# Nanobody mutations against a Methanothrix DsrH family protein

Target, a DsrH family protein from Methanothrix: MGPVVFLVDSPPYSYERAFGALNAAAVCLPIGSAVALYADGVYLALADQRGHLAGLLYAYPEIDVFAHEPSMAERGLLSCDLLDRVEMLDDLEFVERIKSFRAMVVM

Starting nanobody, numbered sequentially along the chain: QVQLQESGGGLVQAGGSLRLSCAASGRDLNLYIMGWFRQAPGKEREFVAAIRWRSGRTKYVDSVKGRFTISRDNSKNTVYLEMNSLKPEDTAVYYCGAAPIGVYSIQLPELYDYWGQGTQVTVSS

A model of the two together, with the target as the first chain:
């Protein structure tokens, strides 16, 4: 089994989908897992998250999280306080990292 | 096609500082992540810090945060590791590595394609 990336791309669903993605990534840690934030999913990168999401991110500090930098820029988020654990990647880096996973699951 | 050569290791007292350099030669470093790893006798090579050449964004292992700084100089194709507040536990051979920008984990030494020969850092108490 190879590593799996869970893509989060929508904030209206991101509350439930973010919990689902992080829990799925936690289950997959033994084979390698990460969470990718794209489009509206990049709001999960903000440091001042409200309770439930902050708690979930805290519970699983070993899950790699990376974000699409152009999606962040489009939403004006580059000047905001961001979570230290979130790695921002430009278009090329983001695509190449996604391709390195054996599977991508859109949440 | 990346050649790597470390320098700057040596003997230093606890609390002291050292600056390691990794001179890289090769084609487009913008396609690489540059990392520092270390290996103490009888232990596995462990991740210390990495920098994405394209963006300059960095990552550190928790045990060195606030003490070590990784940086790059585009004009010299060189990566640096500035090590401050050194502890005896930091004693190891330090290796510079290069990995493609797409590796799924920057902390796994097996995903790095190129390595230098290493430089010894010894921290005396």
């Amino acid at each position: 089994m190879g590593p799996v990336v869970f893509l989060v791309d929508s904030p209206p669903y991101s509350y439930e989908r973010a919990f689902g993605a992080l829990n799925a990534a936690a289950v997959c840690l033994p084979i390698g897992s990460a969470v990718a934030l794209y489009a509206d999913g990049v709001y999960l990168a903000l440091a001042d998250q409200r309770g439930h999401l902050a708690g979930l991110l805290y519970a699983y500090p070993e899950i790699d999280v990376f974000a699409h930098e152009p999606s962040m820029a489009e939403r004006g988020l580059l000047s905001c306080d961001l979570l230290d654990r979130v790695e921002m990647l430009d278009d090329l880096e983001f695509v190449e990292r996604i391709k390195s996973f054996r599977a991508m699951v859109v949440m | 096609q990346v050649q790597l050569q470390e320098s700057g290791g040596g003997l230093v007292q606890a609390g002291g500082s050292l600056r390691l350099s990794c001179a890289a030669s090769g084609r487009d470093l913008n396609l690489y992540i540059m990392g520092w790893f270390r290996q103490a006798p009888g232990k596995e090579r462990e991740f210390v810090a990495a920098i994405r050449w394209r963006s300059g964004r960095t990552k550190y292992v928790d045990s060195v945060k606030g003490r070590f700084t990784i940086s790059r100089d585009n004009s010299k194709n060189t990566v640096y590791l500035e090590m401050n507040s050194l502890k005896p536990e930091d004693t190891a051979v330090y290796y510079c590595g290069a990995a493609p920008i797409g590796v799924y984990s920057i902390q796994l030494p097996e995903l790095y394609d190129y390595w230098g020969q290493g430089t010894q850092v010894t921290v005396s108490s």

All structures and outcomes here were predicted by computation, and none was measured in an experiment.

## Round 1: Q107R

When Q107R was put into the binder, predicted affinity for the target rose. Gln107 in CDR3 had made no steady contact, whereas arginine formed a salt bridge with target Asp64. The longer, positive side chain probably helped by reaching an underused carboxylate. This variant became the parent sequence.

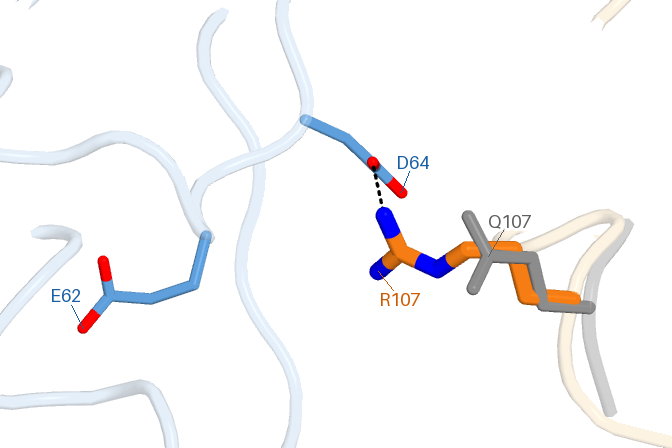
Q107R with target Glu62 and Asp64, showing the old side chain in gray, the new one in orange and target residues in blue. These views use one predicted model apiece and draw its polar contacts as dashes; the text counts only contacts that most of the models share.

## Round 2: R52I/S105H

Carrying R52I/S105H, the binder formed a much weaker predicted interaction than the parent sequence did. Arg52 in CDR2 had made salt bridges with target Glu87 and Glu93 and rested against Leu89, while Ser105 in CDR3 only grazed target Asp64 and Arg97. The variant could not be placed reliably. Isoleucine's inability to make polar side-chain contacts was a plausible cause, but the two effects could not be separated. Neither mutation was kept.

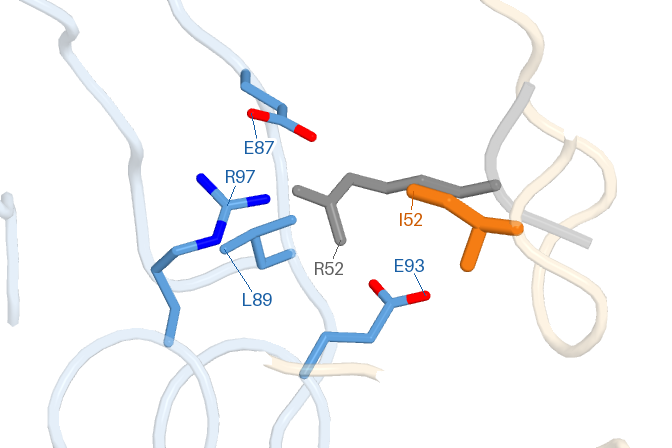
R52I with target Glu87, Leu89, Glu93 and Arg97.

## Round 3: Y104P

The modelled interaction of the Y104P variant lost a great deal of strength against the parent sequence. Tyr104 in CDR3 had packed against target Pro3 and Phe101 and made backbone hydrogen bonds to Arg97 and Ser100. Proline kept only the bond to target Arg97, and binder Arg107 lost its salt bridge, suggesting a disturbance that spread along the loop. Tyrosine stayed.

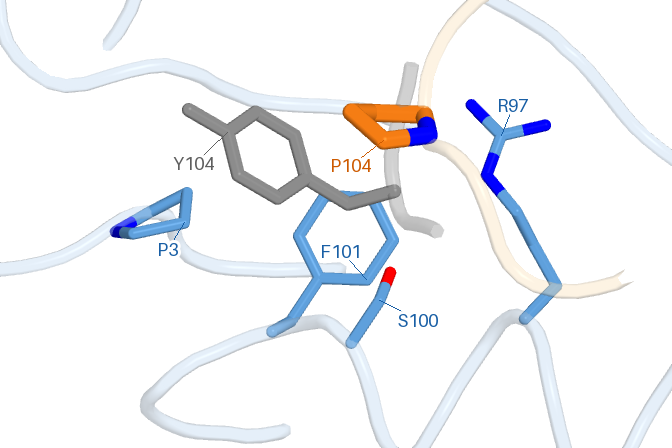
Y104P with target Pro3, Arg97, Ser100 and Phe101.

## Round 4: R54T

The computed outcome of R54T was a greatly destabilized complex. Arg54 in CDR2 had formed a salt bridge with target Asp90 and lain against Leu92 and Glu93. Short, neutral threonine may have been unable to replace those contacts, though no dependable structure emerged to show this. The mutation was dropped.

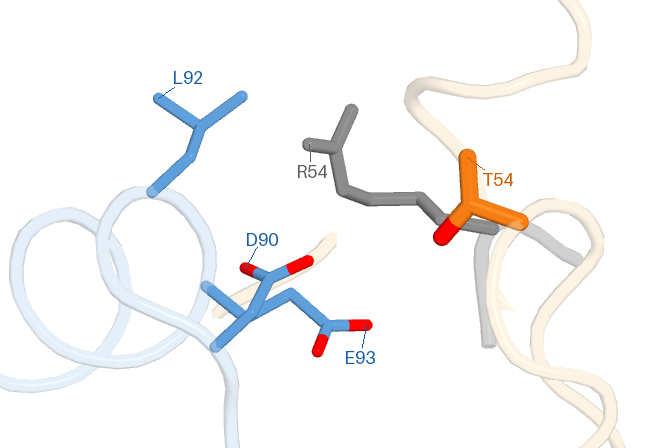
R54T, laid onto the parent's pose, with target Asp90, Leu92 and Glu93.

## Round 5: R54M/I101S

With R54M/I101S in the binder, predicted affinity fell sharply. Methionine removed the charge that had paired with target Asp90, and serine removed the CDR3 isoleucine that had packed against target Leu92, Glu93 and Glu96. The binding arrangement became uncertain, and either loss could have been responsible. The parent sequence stood.

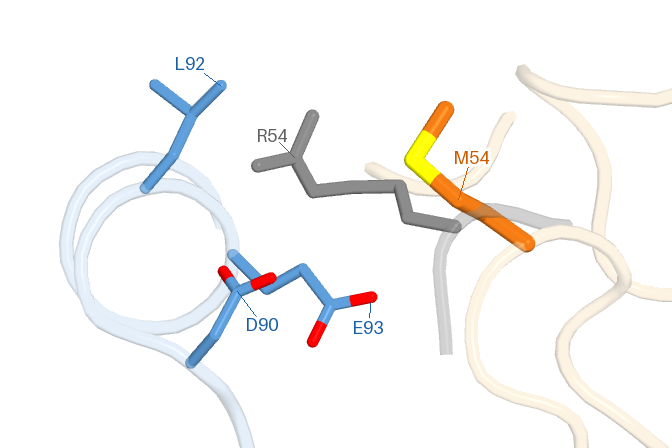
R54M with target Asp90, Leu92 and Glu93.

## Round 6: V103Y/S105P

Carrying V103Y/S105P, the binder was predicted to interact far more weakly than the parent sequence. Both original CDR3 residues had touched the target only lightly. Tyr103 merely brushed target Arg97, and Pro105 made no lasting contact.

Between them, binder Tyr104 gained packing against target Asp64 and Arg97 but lost its Pro3 contact and its backbone bond to Arg97. Binder Arg54 also came off target Glu93. The added bulk, the rigid proline or both may have reshaped the loop, and the pair was discarded.

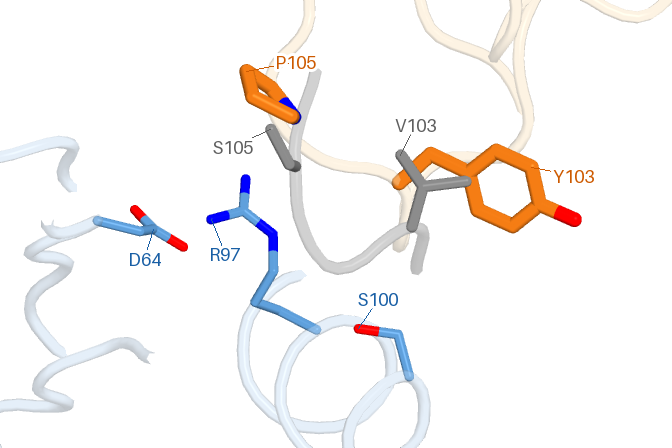
V103Y/S105P with target Asp64, Arg97 and Ser100.

## Round 7: R54P

The interaction made by the R54P variant lost much of its predicted strength. Proline could not supply arginine's salt bridge to target Asp90 or its reach toward Leu92 and Glu93, and may also have strained CDR2. No reliable arrangement was found, and binder Arg54 was retained.

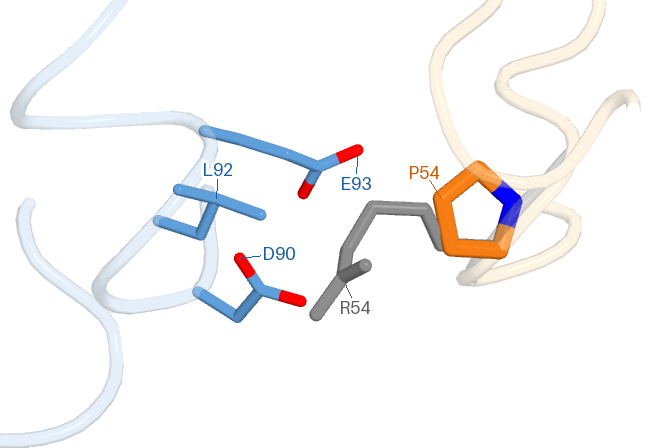
R54P, overlaid on the parent's pose, with target Asp90, Leu92 and Glu93.

## Round 8: R52Y/R57N

The predicted outcome of R52Y/R57N was a more stable complex. Binder Arg52 had paired with target Glu87 and Glu93 but sat close to the like charge of Arg97. Tyrosine gave up the salt bridges, packed against target Leu89 and Glu93, and hydrogen-bonded to Arg97, plausibly turning repulsion into attraction.

Further along CDR2, Asn57 replaced a salt bridge to target Glu69 with a hydrogen bond, while preserving the packing against target Met88 and a hydrogen bond to its backbone. New hydrogen bonds also joined binder Ser55, the Val103 backbone and Ser105 to target Glu93, Arg97 and Asp64, respectively. This round alone could not divide the credit. Both mutations joined Q107R in the parent sequence.

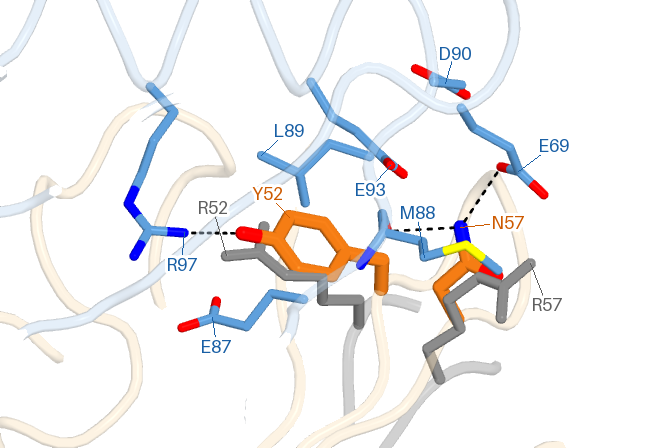
R52Y/R57N with target Glu69, Glu87, Met88, Leu89, Glu93 and Arg97.

## Round 9: R54K/Y104M

When R54K/Y104M was introduced, predicted affinity dropped steeply. Lysine kept a positive charge at the position facing target Asp90, though with less reach, and methionine replaced the ring that had met target Pro3 and Phe101 with a flexible chain. Without a trustworthy structure, the loss could not be assigned to either mutation. Neither was carried forward.

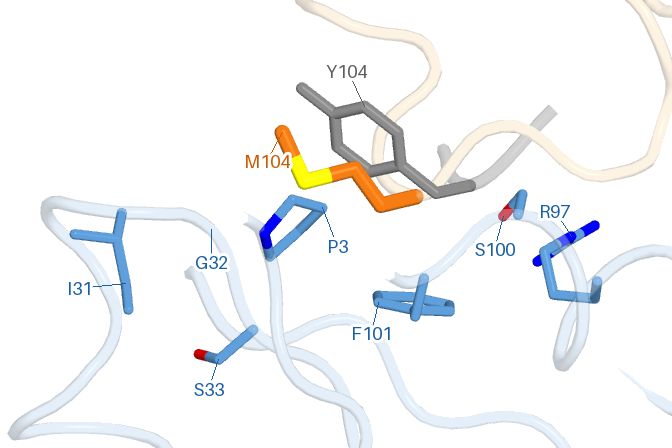
Y104M with target residues including Pro3, Arg97, Ser100 and Phe101.

## Round 10: K59R

Carrying K59R, the binder formed a modelled interaction that roughly matched that of the parent sequence. Lys59 in CDR2 had packed against target Glu87 and hydrogen-bonded to the Arg85 backbone. Arginine kept only the packing, suggesting that the bond contributed little. Lysine remained.

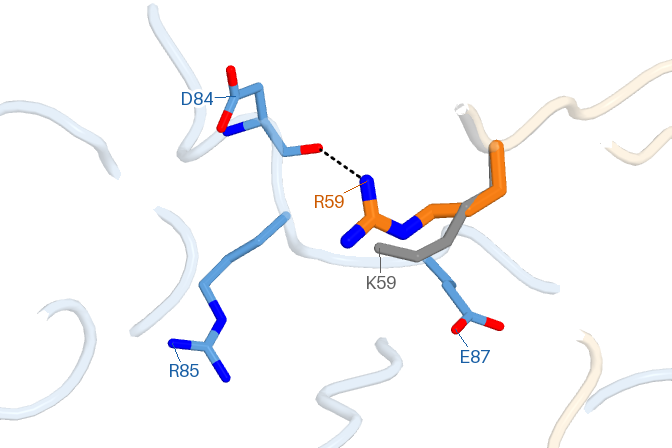
K59R with target Asp84, Arg85 and Glu87.

## Round 11: Y52R

The predicted interaction of the Y52R variant lost strength against the parent sequence. Restoring arginine recovered the salt bridges to target Glu87 and Glu93, but replaced the hydrogen bond to Arg97 with neighboring like charges. Binder Ser55 lost its bond to target Glu93. Binder Asn57 gained contact with target Glu87 while losing its Glu69 bond and Met88 packing.

This reversal isolated tyrosine as the better residue alongside Asn57, probably because it avoided repulsion and supported nearby contacts. Tyr52 was kept.

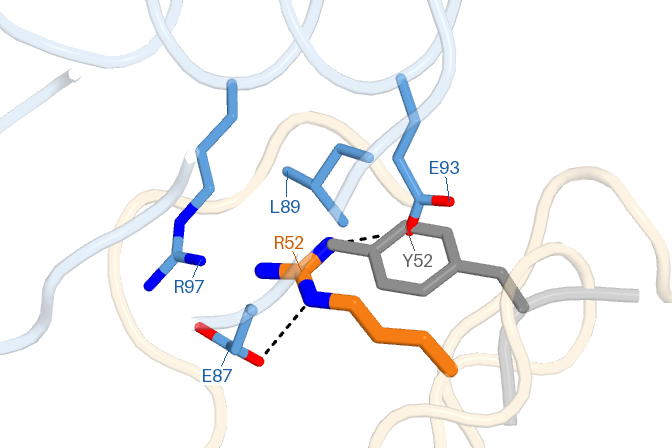
Y52R with target Glu87, Leu89, Glu93 and Arg97.

## Round 12: Y52E/S105R

The computed outcome of Y52E/S105R was a far less stable complex. Glutamate removed the ring that had lain against target Leu89 and put a negative charge where target Glu87 and Glu93 could repel it. Arginine replaced the small serine bonded to target Asp64 and may have crowded CDR3. Both explanations remained tentative because the variant had no well-defined placement. The pair was set aside.

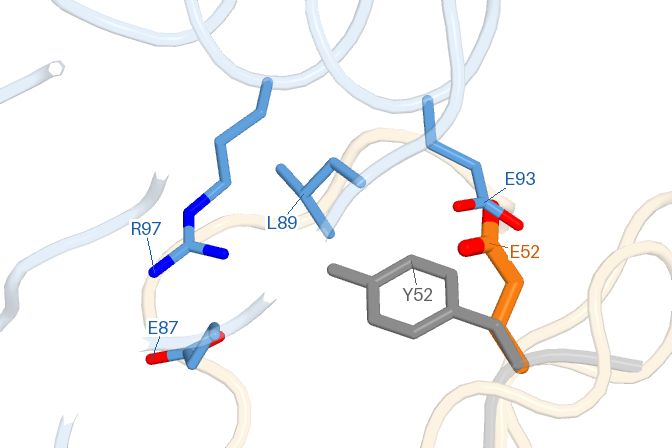
Y52E, laid onto the parent's pose, with target Glu87, Leu89, Glu93 and Arg97.

## Round 13: I101W

When I101W went into the binder, expected affinity fell a long way. Tryptophan packed against the same helical target residues as isoleucine, Leu92, Glu93 and Glu96, while binder Arg54 lost contact with target Glu93. The larger ring may have crowded this shared surface, but the contacts did not explain so large a decline. Isoleucine stayed.

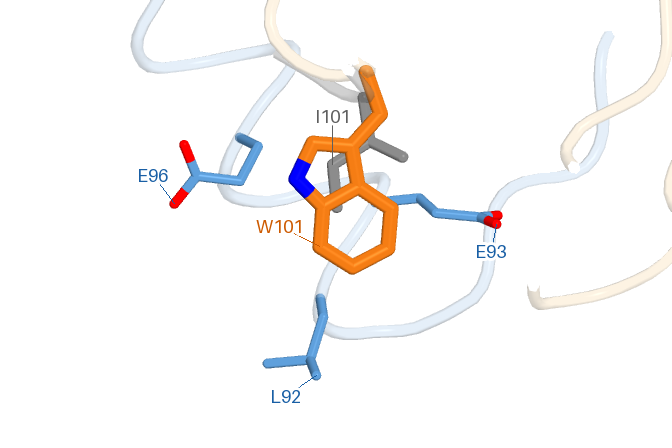
I101W with target Leu92, Glu93 and Glu96.

## Round 14: L31V

Carrying L31V, the binder was predicted to interact about as strongly as the parent sequence. Leu31 in CDR1 had only skimmed target Leu92, and the shorter valine made no steady contact, so there was apparently little to lose. The mutation was not adopted.

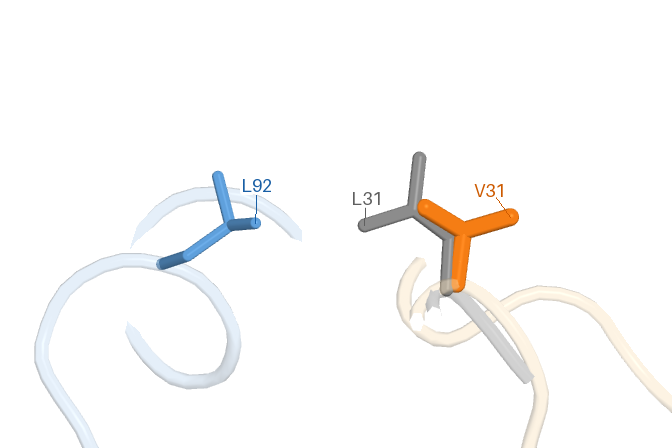
L31V with target Leu92.

## Round 15: Y104V

The modelled interaction of the Y104V variant kept roughly the strength of the parent sequence. Valine preserved the packing against target Pro3 and Phe101 and both backbone hydrogen bonds, and also packed against target Ser100. Binder Gly102 lost its backbone bond to that serine, while binder Ser55 gained one to target Glu93. A compact hydrophobic side chain thus seemed sufficient here, but the parent sequence retained tyrosine.

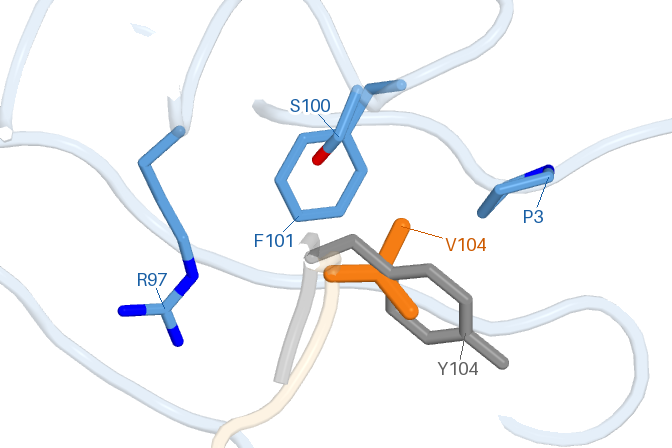
Y104V with target Pro3, Arg97, Ser100 and Phe101.

## Round 16: Y104S

The predicted outcome of Y104S was a severely destabilized complex. No convincing binding arrangement emerged. Compared with tyrosine or valine, small polar serine probably offered too little nonpolar surface to target Pro3 and Phe101. It was rejected.

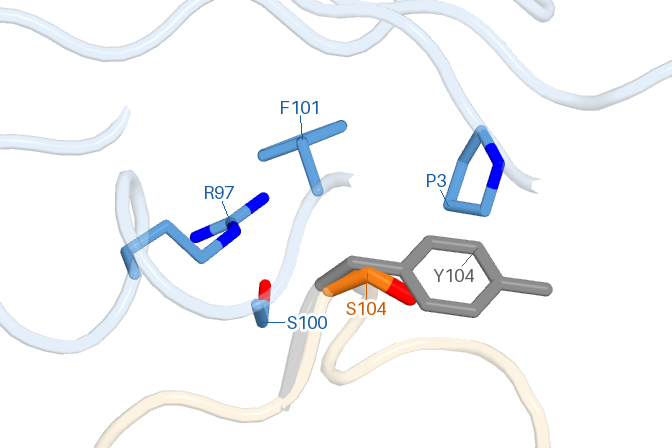
Y104S, overlaid on the parent's pose, with target Pro3, Arg97, Ser100 and Phe101.

## Round 17: G102A/Y104P

When G102A/Y104P was put into the binder, predicted affinity held about level. Ala102 packed against target Glu96 in place of glycine's backbone bond to Ser100. Pro104 also lost its bond to target Ser100, but kept the one to Arg97 and the packing against Pro3 and Phe101. Binder Val103 and Ser55 gained backbone bonds to target Ser100 and Glu93, respectively.

Proline therefore maintained packing that it had lost in round 3. Ala102, the intervening CDR2 mutations or both may have accommodated it. The parent sequence was unchanged.

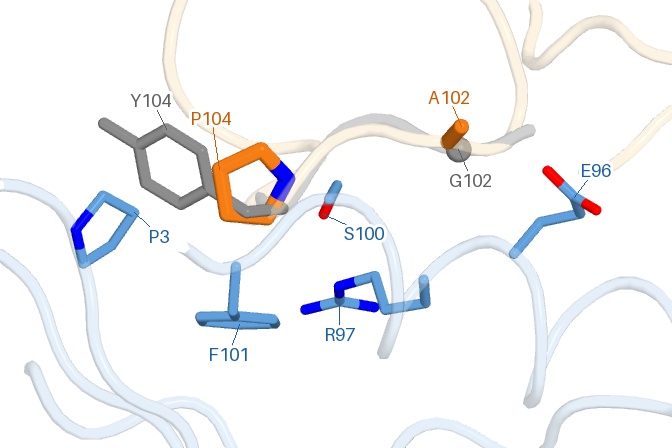
G102A/Y104P with target Pro3, Glu96, Arg97, Ser100 and Phe101.

## Round 18: R54K/I106V

Carrying R54K/I106V, the binder formed a predicted interaction that approximately matched that of the parent sequence. Lys54 held none of arginine's contacts with target Asp90, Leu92 and Glu93. In CDR3, Ile106 had packed against target Glu87, whereas valine only grazed that residue and Arg97. Binder Lys59 and Val103 also lost their hydrogen bonds.

The contacts did not explain this tolerance, but it suggested that the salt bridge to target Asp90 was dispensable here and that Y104M had contributed to the decline in round 9. Neither mutation was kept.

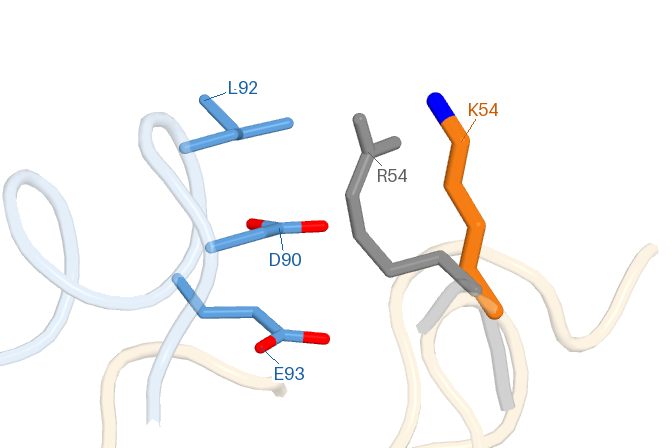
R54K with target Asp90, Leu92 and Glu93.

## Q107R/R52Y/R57N and what the target favored

The best design overall carried Q107R/R52Y/R57N and was predicted to bind far better than the starting nanobody, with a confidently modelled interface.

Its sequence: QVQLQESGGGLVQAGGSLRLSCAASGRDLNLYIMGWFRQAPGKEREFVAAIYWRSGNTKYVDSVKGRFTISRDNSKNTVYLEMNSLKPEDTAVYYCGAAPIGVYSIRLPELYDYWGQGTQVTVSS

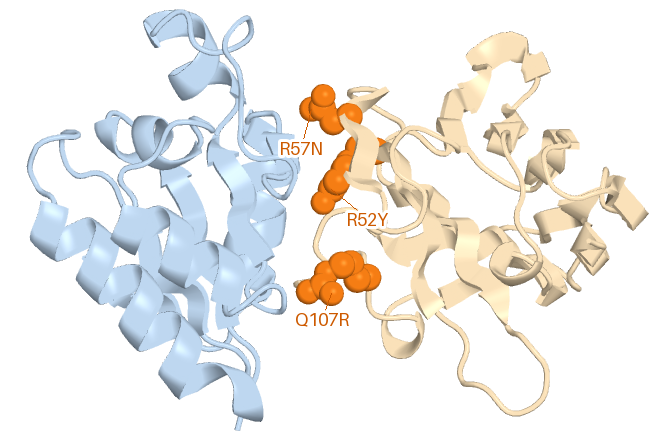
The whole complex, with the target in pale blue, the binder in pale orange and the Q107R/R52Y/R57N side chains as orange spheres.

The predictions favored an interface carried by CDR2 and CDR3. In CDR2, they preferred tyrosine at 52, which could pack against target Leu89 and Glu93 while bonding to Arg97, accompanied by polar Asn57 facing target Glu69 and Met88. Binder position 54 appeared to need a long, positive side chain, with arginine the safest choice. In CDR3, they favored medium-sized, hydrophobic Ile101 against the target helix, nonpolar packing from tyrosine or valine at 104 against target Pro3 and Phe101, and Arg107 reaching target Asp64.

The predictions argued against binder threonine or proline at 54, tryptophan at 101 and serine at 104, while proline at 104 depended on its surroundings. Small, polar Ser105 was best left alone, although it was only ever changed alongside another residue. Conservative swaps at 31 and 59 gained nothing. Positive charge appeared useful where it met a target carboxylate, and less so where it also had to sit beside target Arg97.